# Antibody edits against a Chromobacterium Fe-S protein

The target is an Fe-S protein from Chromobacterium, possibly a single domain of it.

Target sequence: MSAKRPDSPCIAVCSTAVGDDICRGCARSFDEISQWCFMDEEERELVWQQLPLRQRGLKIAAVFACLPQLHPRDDGEWMSVPCLPWLFRMDGDCLWWRRGEEAARQRDCAGWGPAQVAAFLREQAETDSN

Starting antibody Fv: VH: QVQLQESGPGLVKPSETLSLTCTVSGFSVSKGRWHWVRQAPGKGLEWLGVINGKGLTEYNTPFTSRLTISVDTSKNQFSLKLSSVTAADTAVYYCARRVLHYFSHWGQGTLVTVSS VL: EIVLTQSPDFQSVTPKEKVTITCRASQSIFYRLHWYQQKPDQSPKLLIKHADILNSGIPSRFSGSGSGTDFTLTINSLEAEDAATYYCQQSYELRPTFGQGTKLEIK

Predicted structure:
């Protein structure tokens, strides 16, 4: 049986506090949570489409014991963590990362868990800092 | 292409009700979030309130007792009523559409003067 | 309520100069800060989205920066048509607020 998507991605464990960028549970930002009831269908769909990608970033950031920060750009939504120099995102099985506004690099990470992606990003930072 | 146009009387007497309508074209009013913002002469922008296509409203705190925003899906319009006006309510009134974060579409604005 | 405080309130400027306008939020709003230009007798026009993304059709002499509580709008090589009032606006919560405005006039 197909399951209907819930009206809200909240799972009763949302953890955004003043100062947090996104919720550990549902991956919505504070502004998205506070405005959800007022959002129209188009707005909610735009958010829903981002949540799986943000959830993957949350798992990667958890390896560093932190929450990711969101960076909206013309080409999509990027994330960062304090201990790495990267903006990064997962798109399907492909990892994209870059320093600031430099050209993004990509790597096929099919079959990788969050710890493997995090380790790779750390290794790339060490190699890149010559 | 989404367009917004304010209409209503340009002169309102003190203690009466200011009433404005925004006509939306190129988009269904039932599918958006619709705002009123005003600007007193020589002053900054002041957000008044919002209504979505289902009629859910939120008003700026100073206006909660005087302000009503409504939507008419059959005419593709949304409206503002501000009761018990004084000279302090003299302003240019804008209707605007917000998508997620920012106001992407504005009406041209209409001046409403509160005077005897 | 999130208060946005702009500086300066007013600036008289010479064409071709670099102009910097600031906006300070009373609490962190991350990147949820947007800039508008309002010319006399016109409605506001969106310039910058999410602190530093130039809106489509806006000249490249405009740029934005900042995050958290401190934000900057820069006009690199001012043109006469840039004489206007500039506003910041936060979208961190449902009830948006605007800065008080910065008026730029040509000397």
């Amino acid at each position: 049986m197909s399951a209907k998507r819930p009206d809200s991605p909240c799972i009763a464990v949302c953890s955004t506090a003043v100062g947090d960028d996104i919720c550990r549970g549902c991956a919505r930002s504070f502004d998205e949570i506070s405005q959800w009831c007022f959002m129209d269908e188009e707005e909610r769909e735009l958010v829903w489409q981002q949540l799986p990608l943000r959830q993957r970033g949350l798992k990667i950031a958890a390896v560093f014991a932190c929450l990711p920060q969101l960076h909206p750009r013309d080409d999509g939504e990027w994330m960062s963590v304090p201990c790495l120099p990267w903006l990064f995102r997962m798109d399907g099985d492909c990892l994209w990362w870059r320093r600031g506004e430099e050209a993004a690099r990509q790597r096929d990470c099919a079959g990788w868990g969050p710890a493997q992606v995090a380790a790779f990003l750390r290794e790339q930072a060490e190699t890149d800092s010559n | 292409q989404v367009q917004l146009q304010e209409s209503g009387p340009g002169l309102v007497k003190p203690s009466e009700t200011l009433s404005l309508t925004c006509t939306v074209s190129g988009f269904s009013v039932s599918k958006g979030r619709w705002h009123w913002v005003r600007q007193a002469p020589g002053k900054g922008l002041e957000w008044l309130g919002v209504i979505n296509g289902k009629g859910l409203t939120e008003y700026n705190t100073p206006f909660t007792s005087r302000l009503t925003i409504s939507v008419d899906t059959s005419k593709n319009q949304f409206s503002l009523k501000l009761s018990s006006v004084t000279a302090a309510d003299t302003a240019v009134y804008y209707c605007a559409r917000r998508v997620l974060h920012y106001f992407s579409h504005w009406g041209q604005g209409t001046l409403v003067t509160v005077s005897s | 309520e999130i208060v946005l405080t702009q500086s300066p309130d007013f600036q008289s400027v010479t064409p071709k100069e670099k102009v910097t306008i600031t906006c300070r939020a009373s609490q962190s709003i991350f990147y949820r800060l947007h800039w508008y230009q309002q010319k006399p007798d016109q409605s506001p026009k969106l310039l910058i989205k999410h602190a530093d993304i130039l809106n489509s059709g806006i000249p490249s002499r405009f740029s934005g920066s900042g995050s958290g509580t401190d934000f900057t709008l820069t006009i690199n090589s001012l043109e006469a048509e840039d004489a206007a009032t500039y506003y910041c606006q936060q979208s961190y919560e449902l009830r948006p607020t605007f800065g008080q405005g910065t008026k730029l006039e040509i000397k």

The site is largely acidic. Its helices present Asp31, Gln35, Phe38, Glu42, Glu43 and Leu46, alongside a loop at Gly19 to Asp21 and a strand region around Pro72. Numbering is sequential along each chain, with antibody residues marked heavy or light.

All structures here are modelled, and every effect on binding is predicted from them, not measured. Each mutant is made from, and compared with, the incumbent: the best design so far.

## Light CDR3 and CDR1

With asparagine in place of light Ser91, the first mutant ranks about level with the start. The serine's backbone hydrogen bond to target Gln35 gives way to a bond from asparagine to target Asp31. Heavy Arg98 also loses its bond to Gln35, while packing appears elsewhere against target Ser34 and Met39. These changes may cancel, and serine stays.

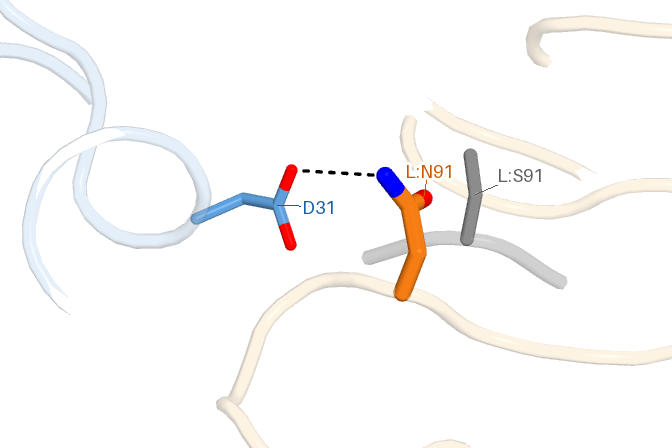
Asparagine (orange) in place of light Ser91 (gray), with target Asp31 (blue). Each close-up shows one of several predicted models, with close polar atoms joined by dashes; some don't hold up in repeat predictions, and the text doesn't count them.

Asparagine in place of light Phe30 also leaves the rank essentially unchanged and is not kept. The ring lies along target Gly19, Asp20 and Asp21, whereas the amide hydrogen-bonds to Asp21. On so polar a loop, that may be a fair exchange.

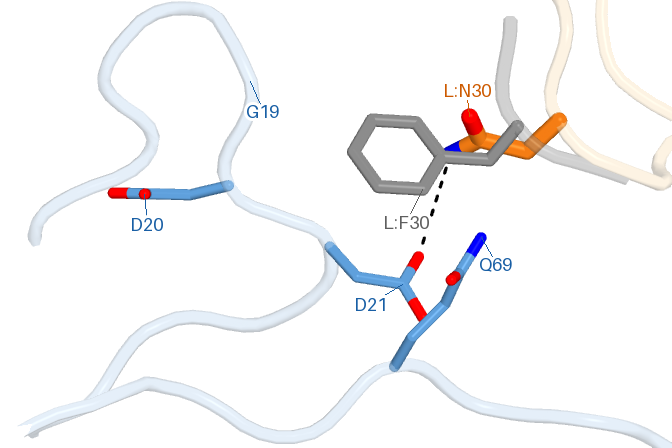
Asparagine in place of light Phe30, with target Gly19, Asp20, Asp21 and Gln69.

## The heavy chain at the helices

A mutant with alanine in place of heavy Asn52 and histidine in place of heavy Leu100 ranks alongside the incumbent. Alanine gives up a hydrogen bond to the backbone of target Cys37 but touches Phe38. Histidine loses the leucine's packing against target Met39, Glu43 and Leu46, yet retains the backbone bond to Glu43. Neither original side chain seems essential, though both remain.

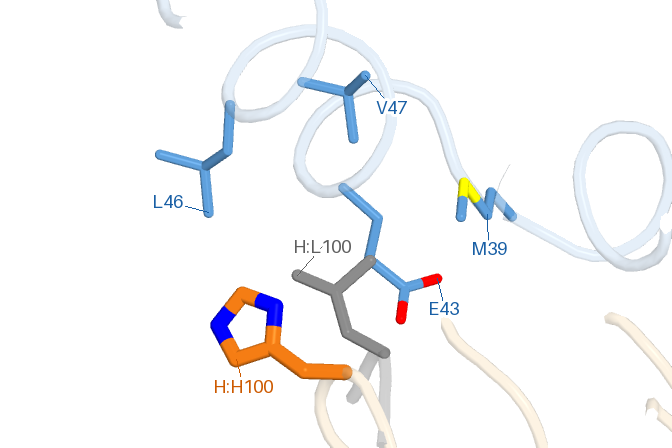
Histidine in place of heavy Leu100, with target Met39, Glu43, Leu46 and Val47.

Glutamate in place of heavy Arg33 is expected to give a far weaker binder. The arginine hydrogen-bonds to target Gln35, rests against Phe38 and forms a salt bridge with Glu43. The mutant cannot be placed reliably on the target, so its contacts are unknown, but a negative charge facing Glu43 would plausibly be repelled. Arginine stays.

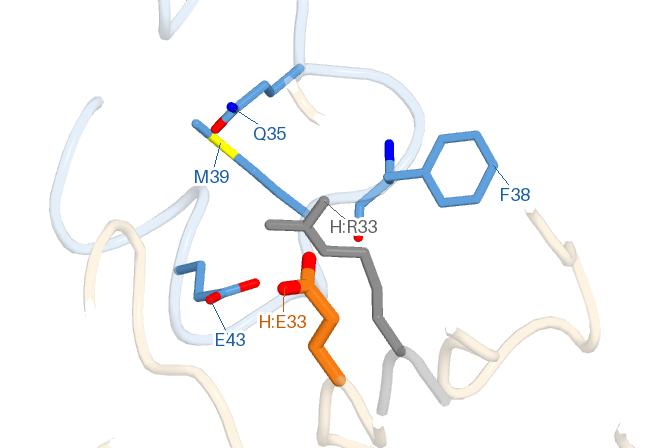
Glutamate in place of heavy Arg33, with target Gln35, Phe38, Met39 and Glu43.

With lysine in place of heavy His101, the rank hardly moves. Histidine only grazes target Asp31, while lysine forms salt bridges with both Asp31 and Glu32. The cost of stripping water from these charges may offset their attraction. The start remains the incumbent.

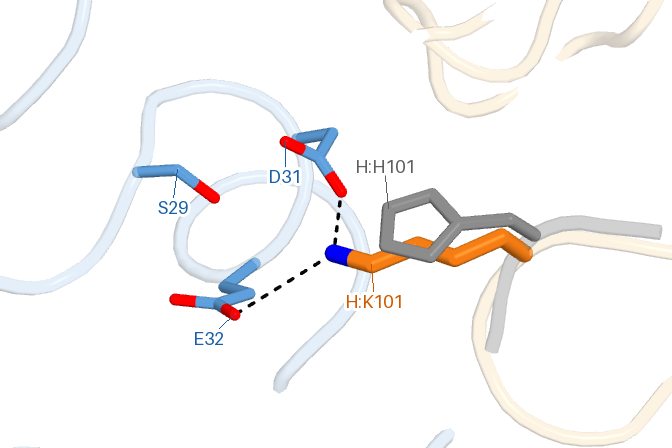
Lysine in place of heavy His101, with target Ser29, Asp31 and Glu32.

Phenylalanine in place of heavy Val99 ranks higher and gives a new incumbent. Valine scarcely reaches target Glu43, but the ring lies against Glu42, Glu43 and Leu46. Even glutamates offer nonpolar surface along their carbon stems, and covering this patch probably outweighs the contact lost between heavy Leu100 and target Met39.

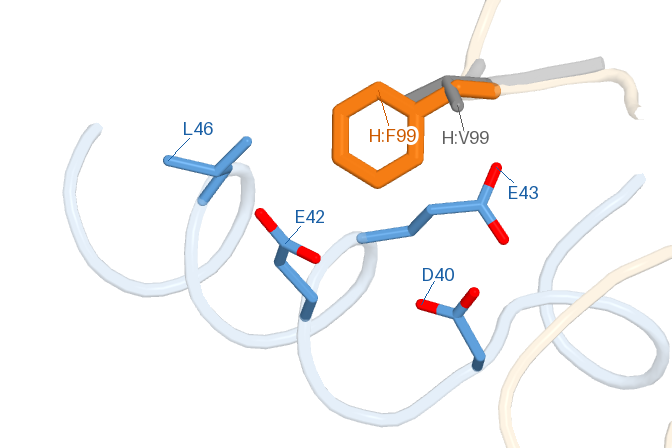
Phenylalanine in place of heavy Val99, with target Asp40, Glu42, Glu43 and Leu46.

## The acidic patches and the strand

Tyrosine in place of light Arg32, together with glutamate in place of light Ile53, ranks lower. Tyrosine hydrogen-bonds to target Asp21 and Ser29 but cannot reproduce the arginine's salt bridges to Asp21 and Asp31. Glutamate loses the isoleucine's contact with target Pro72 and, although it bonds to the backbone of Asp74, sits near that residue's negative charge. A new salt bridge from light Lys49 to target Asp74 evidently does not compensate. Either edit could be responsible, and both are dropped.

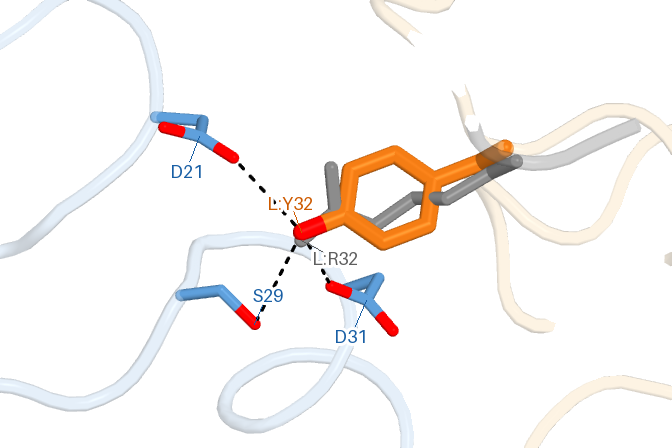
Tyrosine in place of light Arg32, with target Asp21, Ser29 and Asp31.

The mutant with arginine in place of heavy Phe99 and leucine in place of light Phe30 is expected to be a weaker binder. Arginine trades the ring's broad packing for a salt bridge to target Glu42, and leucine touches only Asp21 of the target loop. Lost surface contact is a likely cause, though it cannot be assigned to one edit. Both rings stay.

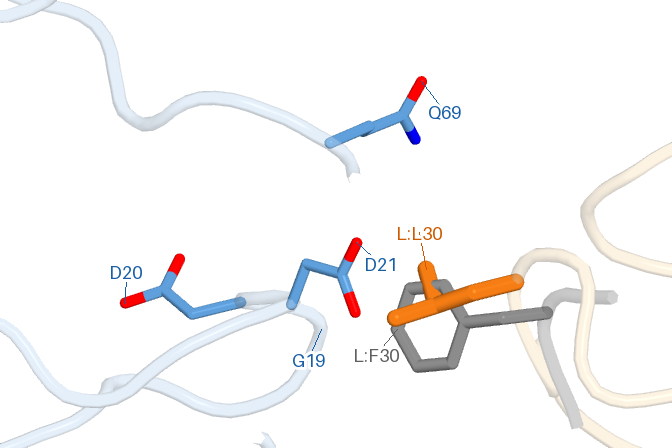
Leucine in place of light Phe30, with target Gly19, Asp20, Asp21 and Gln69.

With glutamine in place of heavy Arg98 and serine in place of light Asp52, the mutant ranks higher and becomes the incumbent. The arginine's hydrogen bond to target Gln35 and the aspartate's salt bridge to target Arg73 both disappear, and the replacements make only glancing contact. Elsewhere, heavy Arg33, heavy Asn52 and light Phe30 gain packing against target Met39, Phe38 and Gln69, respectively. The edited residues' own contacts do not explain the gain; the surrounding loops may settle better.

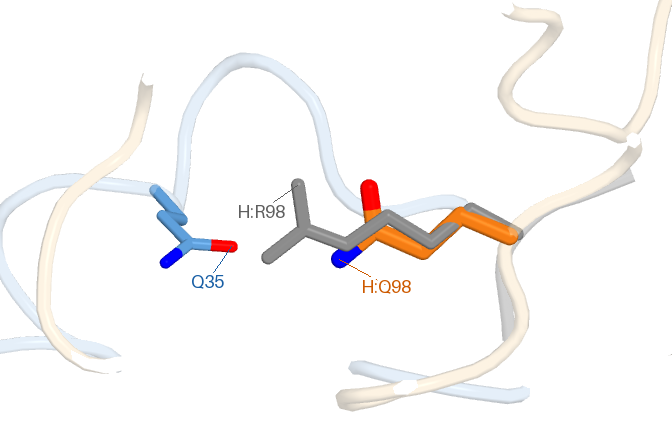
Glutamine in place of heavy Arg98, with target Gln35.

## Around target Phe38 and the aspartate loop

Combining tyrosine in place of heavy Asn52 with tyrosine in place of heavy Phe99 ranks far lower. In the incumbent, the asparagine bonds to the backbone of target Cys37 and touches Phe38, while the ring covers Glu42, Glu43 and Leu46. No dependable model of the mutant complex emerges. Crowding at heavy position 52 is plausible, but the added hydroxyl at 99 could also matter. Neither edit is kept.

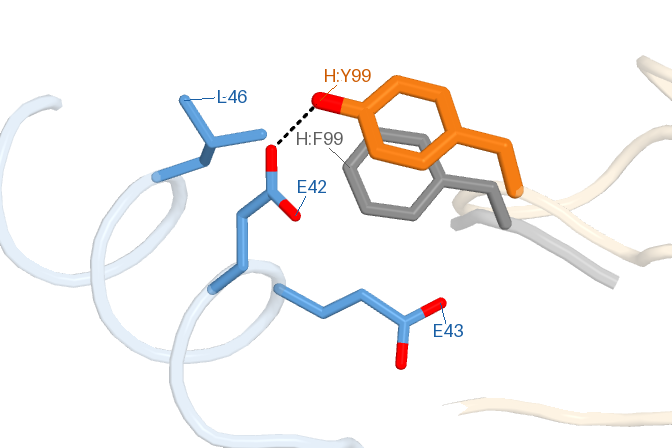
Tyrosine in place of heavy Phe99, with target Glu42, Glu43 and Leu46.

Methionine in place of heavy Leu56 makes no appreciable difference to the rank. Both side chains rest against target Cys37 and Phe38, suggesting that either medium-sized hydrophobic residue serves. Leucine stays.

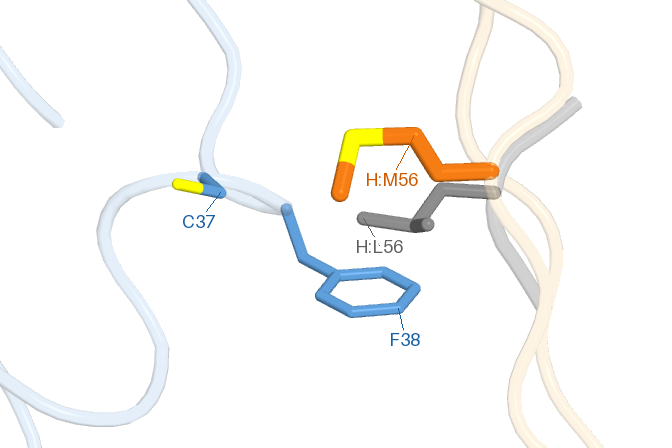
Methionine in place of heavy Leu56, with target Cys37 and Phe38.

Tyrosine in place of light Phe30 is expected to bind about as well as the incumbent. It keeps the packing against target Asp21 and Gln69, and exchanges that against Gly19 and Asp20 for a hydrogen bond to the Gly19 backbone. As with asparagine, the trade appears even, and the edit is not carried forward.

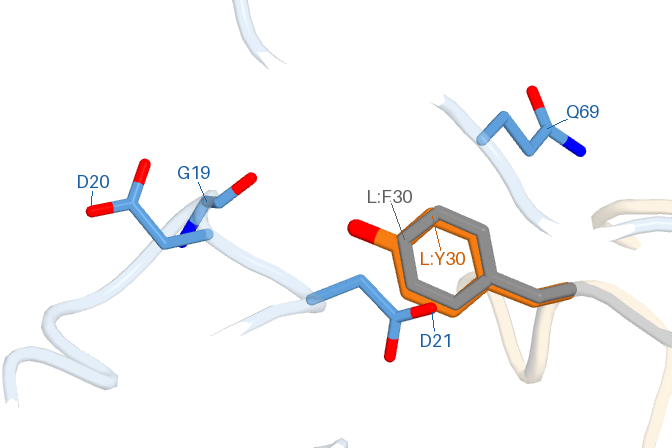
Tyrosine in place of light Phe30, with target Gly19, Asp20, Asp21 and Gln69.

With arginine in place of heavy Asn52 and tryptophan in place of heavy Phe99, a far weaker binder is expected. The modelled complex is too uncertain to show what replaces the bond to target Cys37 or the packing around Leu46. Since alanine is tolerated at heavy position 52, bulk so near the target backbone is a reasonable suspect. However, both bulky replacements come with an enlarged residue 99, so the cause is unresolved. The incumbent stands.

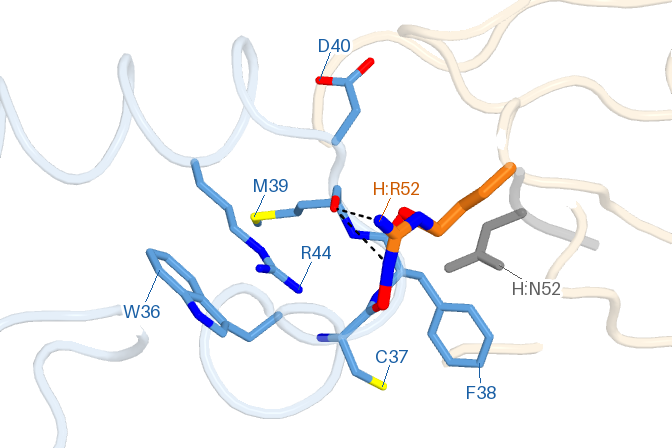
Arginine in place of heavy Asn52, with target Trp36 through Asp40 and Arg44.

Aspartate in place of heavy Glu58, paired with phenylalanine in place of light Tyr92, ranks about the same. The shorter acid still touches target Phe38, and the ring still meets target Phe30. The extra length and the hydroxyl seem to contribute little, and the incumbent is unchanged.

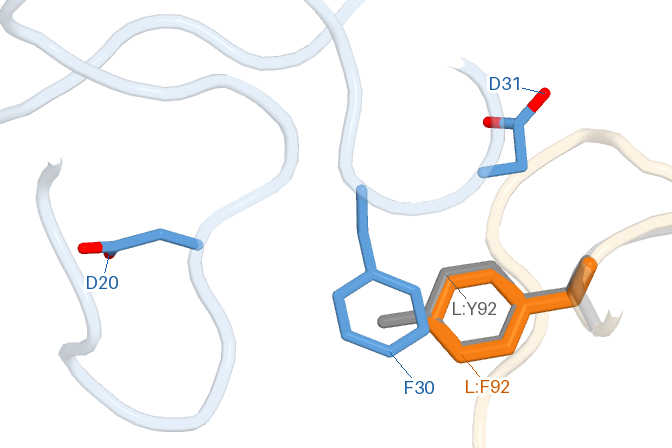
Phenylalanine in place of light Tyr92, with target Asp20, Phe30 and Asp31.

## Heavy CDR3

A mutant with asparagine in place of heavy Leu100 and glycine in place of heavy His101 is expected to be a stronger binder, and both edits are kept. Asparagine preserves the backbone hydrogen bond to target Glu43 without the leucine's packing. Glycine merely brushes Glu43, as histidine does Asp31. Heavy Arg97 regains a salt bridge to target Glu42 that is also seen in the start. A more flexible loop may allow this, but neither edit is tested alone.

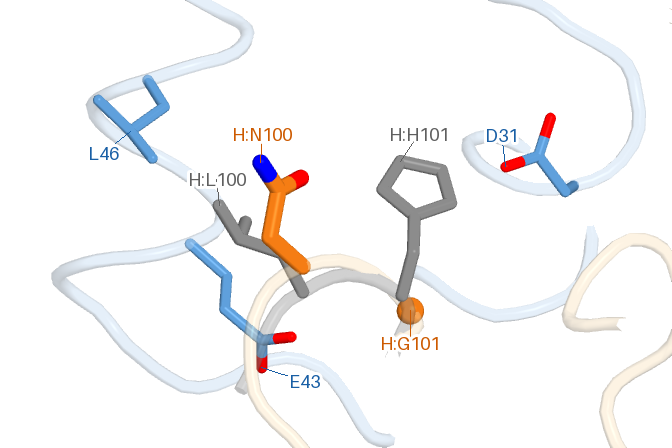
Asparagine in place of heavy Leu100 and glycine in place of heavy His101, with target Asp31, Glu43 and Leu46.

## The whole interface

This incumbent is the best design overall, ranking far higher than the start with a confidently predicted interface. It carries heavy Gln98, Phe99, Asn100 and Gly101, plus light Ser52.

Final sequence: VH: QVQLQESGPGLVKPSETLSLTCTVSGFSVSKGRWHWVRQAPGKGLEWLGVINGKGLTEYNTPFTSRLTISVDTSKNQFSLKLSSVTAADTAVYYCARQFNGYFSHWGQGTLVTVSS VL: EIVLTQSPDFQSVTPKEKVTITCRASQSIFYRLHWYQQKPDQSPKLLIKHASILNSGIPSRFSGSGSGTDFTLTINSLEAEDAATYYCQQSYELRPTFGQGTKLEIK

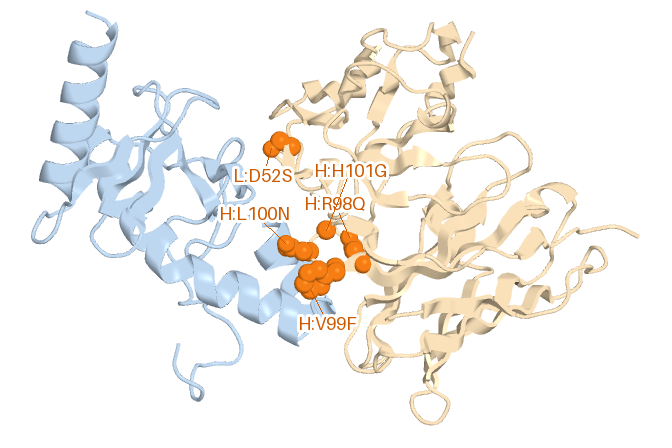
The final complex, with the target pale blue, the binder pale orange and side chains that differ from the start as orange spheres.

The predictions favor positive charges at particular acidic spots: heavy Arg33 at target Glu43, heavy Arg97 at target Asp40 and Glu42, and probably light Arg32 at target Asp21 and Asp31. They also favor phenylalanine at heavy 99, the only gain traced to a single edit, followed by small residues that preserve the backbone bond to target Glu43. Around target Phe38, they support a compact side chain at heavy 52 and a hydrophobic one at heavy 56. Light position 30 accepts phenylalanine, tyrosine or asparagine.

They disfavor an acid at heavy 33 and enlarging heavy 52 and 99 together. Less certainly, they argue against an acid near target Asp74 and against trading ring packing at heavy 99 for charge. Even on this acidic surface, extra salt bridges do not by themselves predict stronger binding.